# Meeting an acidic helix: antibody replacements against a DUF29 domain protein

Glu61 is the residue to notice first on this target, a bacterial DUF29 domain-containing protein. It sits on a helix with Glu58 and Glu64 close by, so this part of the surface is strongly negative. In the starting antibody, light-chain Lys31, Arg33 and Arg35 (all CDR-L1) meet it with positive charge. Heavy-chain Leu113 (CDR-H3) lies against Tyr57, Leu60, Glu61 and Glu64, while heavy Trp52, Val56 and Ile57 (CDR-H2) cover a greasy patch including Val46, Ala49, Val50 and Ala53.

Every structure and every outcome below is computed, and none has been measured. Residues are numbered sequentially along each chain.

Target sequence: MEEAEEGLEALLQSMSKQERRATQSQLIRLMKHIIKWKSQPERRSVSWAVSIANARYEILETQEYEPSITDDVIRALWERAFKQAQKEAEIEMQKKSAIQSLSWDEVFNEDYTLANNE

Starting antibody, the first baseline: VH: QVQLVQSGAEVKKPGASVKVSCKASGYISGNDIIHWVRQAPGQGLEWMGTIWFGGVIKNYAQKFQGRVSMTRDTSTSTVYMELSSLRYEDTAVYYCARVGGGRIRDGGKHTYLTLAYWGQGTLVTVSS VL: QSVLTQPASVSGSPGQSITISCTGTSSDVGKYRVRSWYQQHPGKAPKLMIYEVSKRPSGVSSRFSGSKSGNTASLTISGLQAEDEADYYCFSLPNALTVVFGGGTKLTVL

Predicted complex (target, then binder):
């Protein structure tokens, strides 16, 4: 019984770690596209809007199915995710980003839609 | 509480088009997502497509590709679904449904991944 | 055919508990995780009964509960009443732009 409980706990921790890594990857993707969106308004596209929406969706979906991935977990991942997202955005933009940080609202709540909507 | 109010019932002939409106009361933002779902008599719910109220992001079920068009009017908080080349089997109740919840109620992020608000339905009858 | 499989019908007597199952496919893109349940009475729009797997909206009786195990979600109705007789649909969002409904389960109260 105790060995079976330890095996189950290790499996649960492994599952949580896998979902935490998936969340970090989506957070990087999300932040990267927001950095590009704010830095290159002339290059905004449906593809970028969809990437932002899908990354937000994936993070929320993971939190619904794996409740141990709390908002505090996301905040603990924040600085590392931002630094990686900034690095990736700068590579793709081929220039330095002027954006030094992103707020919670910028990442999860701000509307990133094209101005001439129908 | 958010309401979705749809246009009234329609009777159409085969080959015609129908355009159903869905007006949202209350706040609606560019990140709000509206789905169109239909239900033929005695049948289950069938997803037709999705439009983001922000405008350019749309996704149609493959079954309806080429016959369905979804649009919106931000000044009236209204989305539209137009189905063309109507057939007898398109007789159904057509619903609009909104991804639920206000943006801010749970810690300042969207937390609802479900269709919480439904329109009352619009019966479209295709007959000769 | 739906990728969310529900029994076509279930039945129970007043006062009993019944459970409706909904099983999604398991795949590498396996986003057919059931998160919501809808009740539909004849002639009415669907009504949200359960969201986020197990949460109830305000105004929904505590007799309704949701749970999951693996790729199967369950809606349980305790203290079955005549007005619970309706069609029930499970629901998933595979991505931000797509939704999927189960085929529906007719609940009969005998």
């Amino acid at each position: 019984m105790e060995e079976a409980e330890e095996g189950l706990e290790a499996l649960l921790q492994s599952m949580s770690k896998q979902e935490r890594r998936a969340t970090q990857s989506q957070l990087i993707r999300l932040m990267k596209h927001i950095i590009k969106w704010k830095s290159q308004p002339e290059r905004r596209s449906v593809s970028w809007a969809v990437s932002i929406a899908n990354a937000r969706y994936e993070i929320l979906e993971t939190q619904e199915y794996e409740p141990s991935i709390t908002d505090d977990v996301i905040r603990a991942l924040w600085e590392r995710a931002f630094k990686q997202a900034q690095k990736e955005a700068e590579i793709e933009m081929q220039k330095k980003s002027a954006i030094q940080s992103l707020s919670w609202d910028e990442v999860f709540n701000e509307d990133y839609t094209l101005a001439n909507n129908e | 509480q958010v309401q979705l109010v749809q246009s009234g019932a329609e009777v159409k002939k085969p080959g015609a088009s129908v355009k159903v409106s869905c007006k949202a009361s209350g706040y609606i933002s560019g990140n709000d997502i509206i789905h169109w779902v239909r239900q033929a008599p005695g049948q289950g719910l069938e997803w037709m497509g999705t439009i983001w109220f922000g405008g350019v992001i749309k996704n149609y079920a493959q079954k309806f590709q080429g016959r369905v068009s979804m649009t919106r009017d931000t000044s009236t908080s209204t989305v539209y679904m137009e189905l063309s080349s109507l057939r007898y089997e398109d007789t159904a109740v057509y619903y609009c449904a909104r991804v639920g919840g206000g943006r801010i109620r749970d810690g300042g992020k969207h937390t609802y991944l479900t269709l919480a608000y439904w329109g009352q339905g619009t019966l479209v009858t295709v007959s000769s | 055919q739906s990728v969310l499989t529900q029994p076509a019908s279930v039945s129970g007597s007043p006062g009993q508990s019944i459970t409706i199952s909904c099983t999604g496919t398991s795949s590498d893109v396996g986003k057919y995780r059931v998160r919501s349940w809808y009740q539909q009475h004849p002639g009415k729009a669907p009504k949200l009964m359960i969201y986020e797997v197990s949460k109830r909206p305000s105004g929904v009786s505590s007799r309704f509960s949701g749970s999951k195990s693996g790729n199967t979600a369950s809606l349980t109705i305790s203290g079955l009443q005549a007005e619970d007789e309706a069609d029930y649909y499970c629901f998933s969002l595979p991505n931000a732009l797509t939704v999927v409904f189960g085929g529906g389960t007719k609940l009969t109260v005998l």

## Heavy Gly54Asn/light Leu93Arg

This design pairs a CDR-H2 replacement with one in CDR-L3, and it performs about level with the baseline in silico, so the baseline stays. Heavy Asn54, like Gly54, only grazes target Thr113 and Leu114, adding a light touch on Asn116. Light Leu93 bonds to Tyr57 through its backbone; Arg93 hydrogen-bonds to Tyr57 and also rests against it. Meanwhile heavy Val56 and Ile57 lose contacts with Val46, Ala49 and Val50, which possibly offsets the gain.

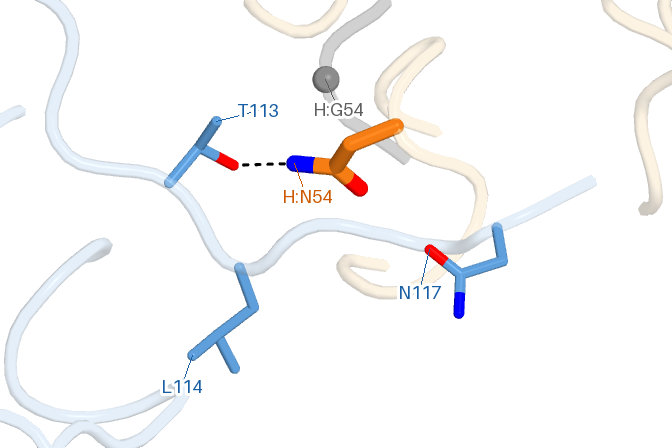
Heavy Gly54Asn near target Thr113, Leu114 and Asn117, with the old side chain gray, the new one orange and target residues blue. Dashes in these pictures mark polar contacts in a single prediction; some don't hold up in repeat predictions, and the text doesn't count them.

## Light Gly30Arg/light Leu93Arg

Here Arg93 returns beside a CDR-L1 replacement, and the design is expected to help greatly; it becomes the new baseline. Light Gly30 has no lasting contact, whereas Arg30 forms salt bridges with Glu19 and Glu61, hydrogen-bonds to Thr62 and lies against Tyr65. Opposite charges probably favor this exchange. Arg93 keeps the backbone bond to Tyr57 and adds side-chain contact. Since Arg93 brought no clear change alongside heavy Asn54, Arg30 is the likelier contributor, though neither is tested alone.

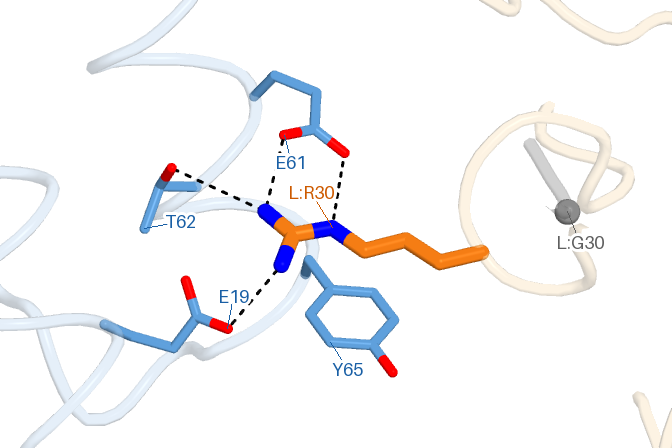
Light Gly30Arg beside target Glu19, Glu61, Thr62 and Tyr65.

## Heavy Gly30Ser/heavy Gly102Leu

With replacements in CDR-H1 and CDR-H3, this design underperforms the baseline in silico and is set aside. Heavy Gly30 holds Asp111 by a backbone hydrogen bond; Ser30 also bonds to Asp111 and touches it. Leu102, like Gly102, finds no lasting partner. The pose shifts, heavy Ser29 loses its bond to Asp111, and light Arg30 loses its salt bridge with Glu61. That lost charge pairing may outweigh a new one between heavy Arg103 and Asp111.

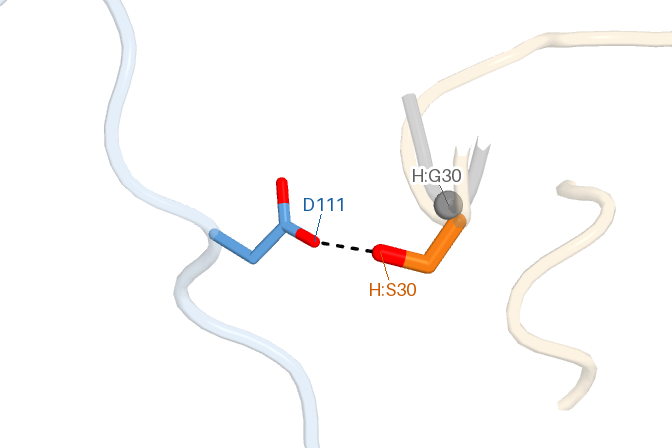
Heavy Gly30Ser beside target Asp111.

## Heavy Gly54Asn/heavy Gly102Leu/heavy Tyr112Arg

One CDR-H2 and two CDR-H3 replacements make a design that is expected to hurt, so the baseline is unchanged. Asn54 now rests on Thr113, and Arg112 reaches Leu60, which Tyr112 does not. Leu102 again meets nothing lasting. The pose moves, and light Arg30 gives up its links to Glu61 and Thr62. A charged arginine against greasy Leu60 is probably poor compensation.

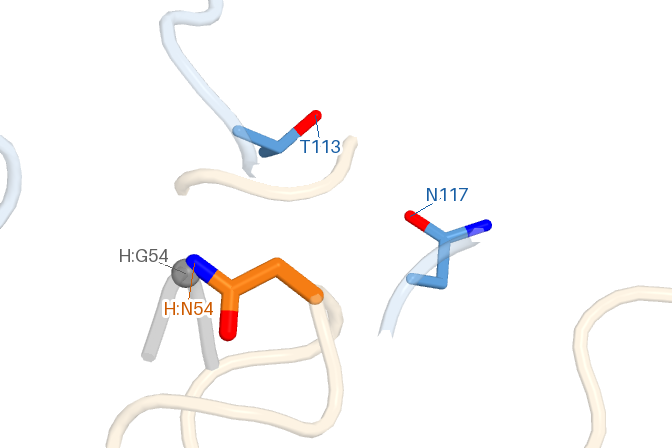
Heavy Gly54Asn near target Thr113 and Asn117.

## Heavy Arg103Gly/heavy Ile104Leu/heavy Tyr112Arg

These three CDR-H3 replacements give a design that underperforms in silico; the baseline carries on. Arg103 only grazes Asn109, and Gly103 loses even that. Leu104 keeps the faint touch Ile104 had on Asn109, while Arg112 again lies on Leu60. In the light chain, Arg30 and Arg33 exchange some acidic partners for others, and Arg30 leaves Tyr65. With salt bridges both gained and lost, the contacts give no clear reason.

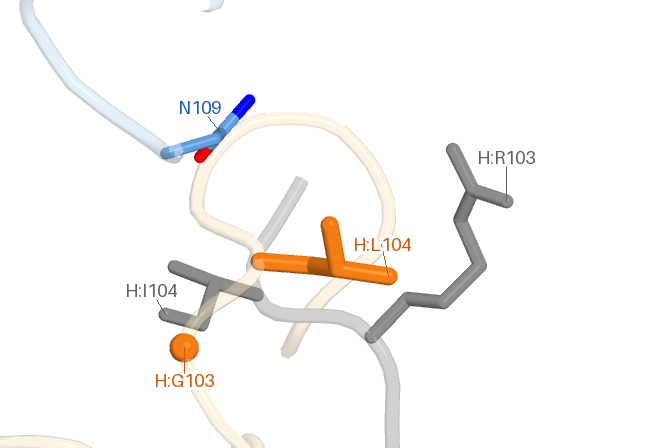
Heavy Arg103Gly and Ile104Leu near target Asn109.

## Heavy Ile104Leu/light Val53Arg

A CDR-H3 replacement joins one in CDR-L2, and the design is expected to hurt, leaving the baseline in place. Leu104 matches the slight contact of Ile104 with Asn109. Light Val53 has no firm contact, whereas Arg53 lies against Tyr65. However, light Arg30 leaves that same tyrosine, and Arg33 loses its salt bridge with Glu64. The added positive charge therefore appears to trade contacts rather than simply add them.

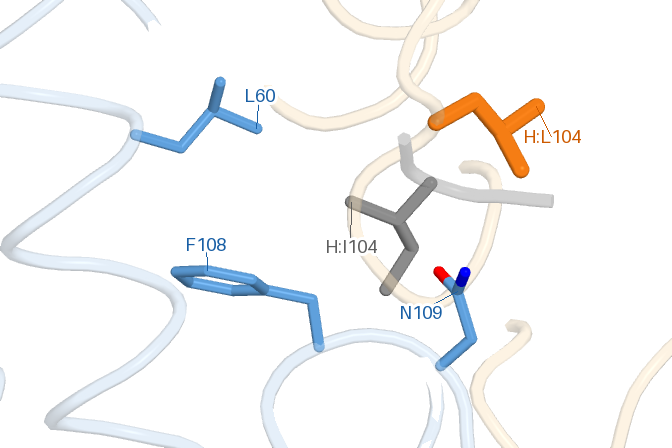
Heavy Ile104Leu near target Leu60, Phe108 and Asn109.

## Heavy Arg103Gly/heavy Arg105Lys

This CDR-H3 pair underperforms the baseline in silico and is not kept. Gly103 drops a marginal touch on Asn109. Arg105 has more to lose: it contacts Leu60 and Phe108, hydrogen-bonds to Gln63 and forms a salt bridge with Asp71. Lys105 keeps only the backbone bond to Asn109, plus contact with that residue. Lysine is also positive, but its smaller charged group probably does not replace arginine's several interactions.

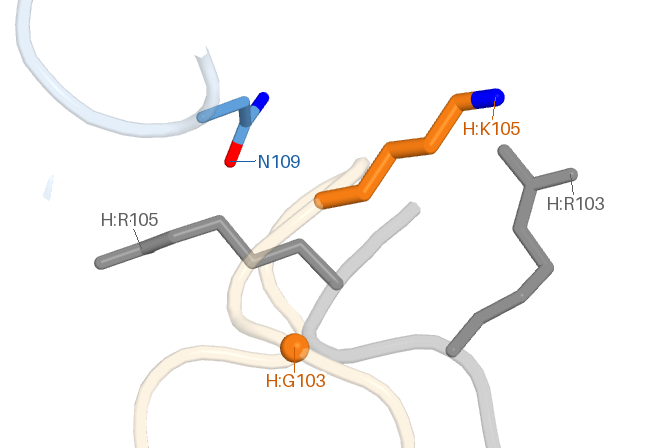
Heavy Arg105Lys and Arg103Gly near target Asn109.

## Heavy Gly54Asp/heavy Gly55Arg/light Arg93Leu

Two CDR-H2 replacements are combined with a return to leucine in CDR-L3; the design is expected to hurt, and the baseline remains. Asp54 settles against Thr113, while Arg55, like Gly55, has no lasting partner. Light Leu93 keeps both the backbone bond to Tyr57 and the contact with it. Nothing evident is lost, so the contacts do not explain the result.

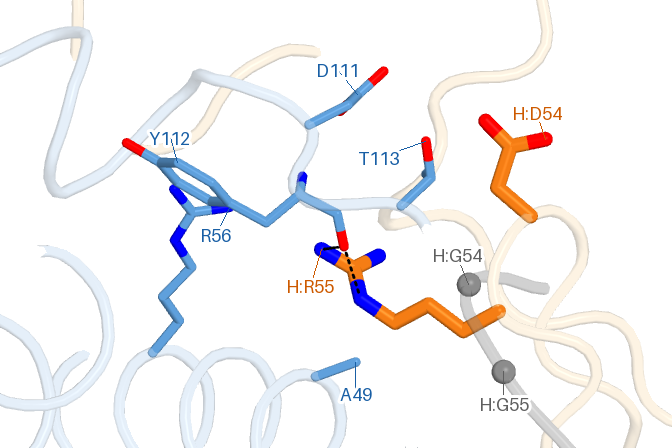
Heavy Gly55Arg and Gly54Asp near target Ala49, Arg56, Asp111, Tyr112 and Thr113.

## Heavy Gly54Leu/light Arg33His

Pairing CDR-H2 with CDR-L1, this design underperforms in silico, and the baseline holds. Heavy Leu54 gains nothing beyond a faint touch on Thr113. Light Arg33 forms salt bridges with Glu61 and Glu64 and lies on Tyr65; His33 merely grazes Tyr65. Histidine is often neutral, so it probably answers this acidic patch less well.

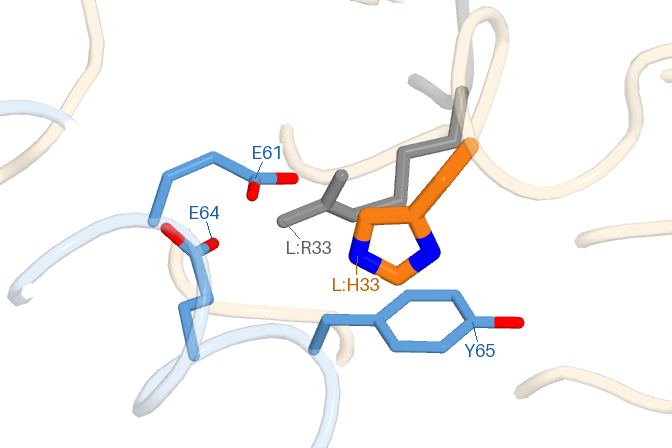
Light Arg33His beside target Glu61, Glu64 and Tyr65.

## Heavy Arg103Lys/heavy Asp106Leu/heavy Leu113Ile

All three replacements fall in CDR-H3, and the design is expected to hurt badly, so it goes no further. Lys103 gains a salt bridge with Asp105 and contact with Asn109. Leu106 loses the contact Asp106 makes with Trp104. Ile113 still covers Leu60 and Glu64, and adds Tyr57 and Glu61. Elsewhere, light Arg30 loses its salt bridge with Glu61, a plausible cost on so acidic a surface.

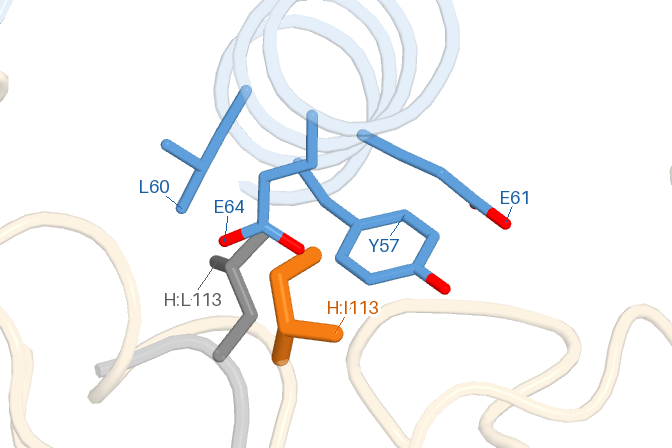
Heavy Leu113Ile beside target Tyr57, Leu60, Glu61 and Glu64.

## Heavy Ser29Pro/heavy Val56Ile/light Arg93Tyr

Replacements in CDR-H1, CDR-H2 and CDR-L3 together yield a design that outperforms the baseline by a wide margin in silico and replaces it. Pro29 gives up the bond Ser29 makes to Asp111. Val56 touches Val46; Ile56 reaches Trp37, Val46, Ala49 and Leu114, a larger greasy side chain that likely suits a greasy patch. Light Tyr93 keeps the backbone bond to Tyr57. The pose also shifts: heavy Asn31 now bonds to the backbone of Phe108, but heavy Asp32 comes near like-charged Asp111. Credit cannot be divided among the three.

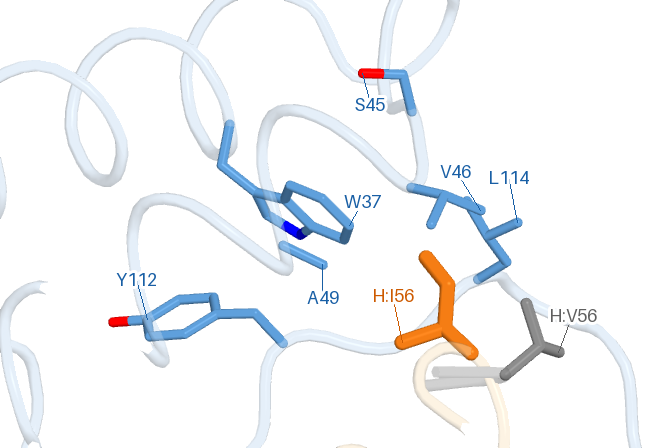
Heavy Val56Ile near target Trp37, Ser45, Val46, Ala49, Tyr112 and Leu114.

## Heavy Phe53Leu/heavy Lys109Arg

Against the new baseline, this CDR-H2 and CDR-H3 pair is expected to hurt badly and is dropped. Phe53 spans Ala49, Ile52, Ala53, Arg56, Asp111 and Tyr112, but Leu53 retains only Ala49, probably because it is smaller and lacks the aromatic ring. Lys109 has a salt bridge with Asp105 and backbone bonds to Trp104 and Asn109; Arg109 trades them for contact with Leu60. Either loss could matter.

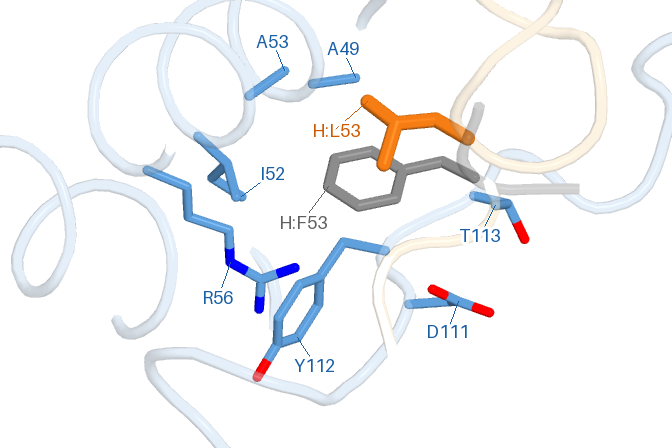
Heavy Phe53Leu near target Ala49, Ile52, Ala53, Arg56, Asp111, Tyr112 and Thr113.

## Heavy Trp52Ile/heavy Leu113Ile/light Arg35His

Spanning CDR-H2, CDR-H3 and CDR-L1, this design underperforms by a large margin in silico, and the baseline stands. Trp52 covers Ala53, but the smaller Ile52 does not. Ile113 keeps Leu60 while losing Tyr57 and Glu61. Light Arg35 has a salt bridge with Glu64 and a bond to Tyr57; His35 instead hydrogen-bonds to Glu61 and Glu64. The pose shifts too, and the lost greasy contact is one likely factor among several.

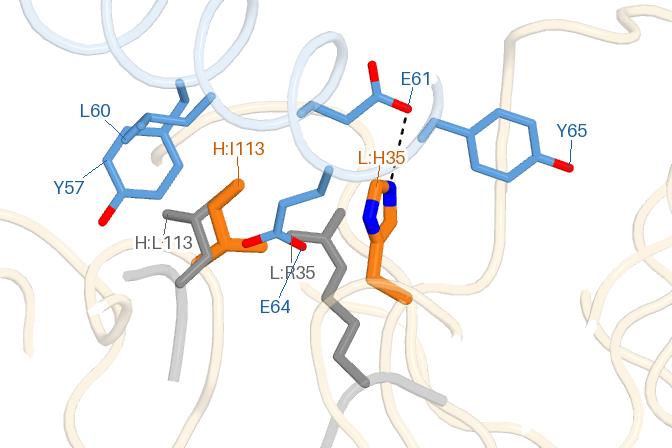
Heavy Leu113Ile and light Arg35His near target Tyr57, Leu60, Glu61, Glu64 and Tyr65.

## Heavy Gly30Glu/heavy Gly108Ala/heavy Leu113Met

This design, with one CDR-H1 and two CDR-H3 replacements, is expected to hurt badly, and the baseline is retained. In that baseline, Gly30 grazes Asn109, Gly108 grazes Trp104, and Leu113 lies against Tyr57, Leu60 and Glu61. The model does not settle on a trustworthy arrangement for the variant, so its contacts cannot be compared or the result explained.

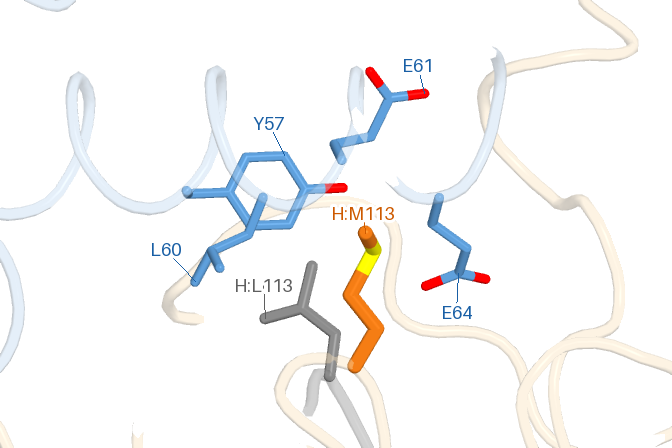
Heavy Leu113Met near target Tyr57, Leu60, Glu61 and Glu64.

## The final design

The best-ranked design is the one that introduced heavy Ser29Pro/heavy Val56Ile/light Arg93Tyr, which also carries light Gly30Arg. It is predicted to bind far better than the starting antibody.

Final antibody: VH: QVQLVQSGAEVKKPGASVKVSCKASGYIPGNDIIHWVRQAPGQGLEWMGTIWFGGIIKNYAQKFQGRVSMTRDTSTSTVYMELSSLRYEDTAVYYCARVGGGRIRDGGKHTYLTLAYWGQGTLVTVSS VL: QSVLTQPASVSGSPGQSITISCTGTSSDVRKYRVRSWYQQHPGKAPKLMIYEVSKRPSGVSSRFSGSKSGNTASLTISGLQAEDEADYYCFSYPNALTVVFGGGTKLTVL

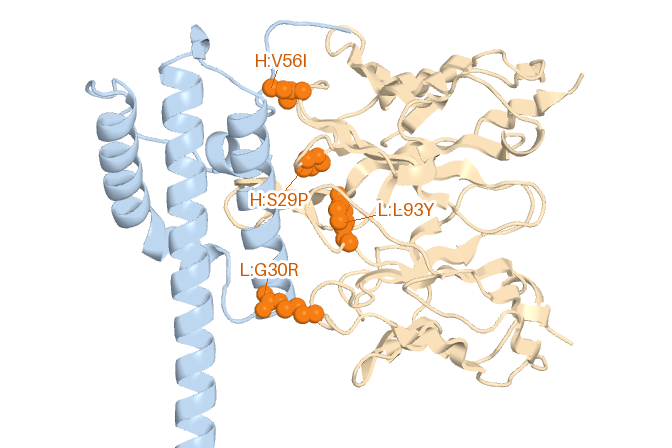
The whole final complex, with the target pale blue, the binder pale orange and side chains that differ from the start shown as orange spheres.

## What this target wants from a binder

The predictions favor two complementary surfaces. In the light chain, positions 30, 33 and 35 carry arginines facing Glu19, Glu61 and Glu64; histidine at 33 or 35 appears only in weaker-ranked designs, always with other replacements. In the heavy chain, CDR-H2 favors large greasy side chains: Trp52, Phe53, Ile56 and Ile57 cover the patch around Ala49 and Ala53. Shrinking 52 or 53 looks risky, though neither change is tested alone.

In CDR-H3, Leu113 and Lys109 are best kept for now, since their replacements occur only in poorly ranked combinations. Heavy position 54 offers no clear gain with asparagine, aspartate or leucine. Light position 93 seems more tolerant, as its backbone bond to Tyr57 survives most changes of side chain. The predictions also advise against trading the arginines' acidic partners for incidental contacts. Finally, heavy Asp32 near Asp111 and light Glu52 near Glu64 place like charges together; both are untested here, and reasonable places to look next.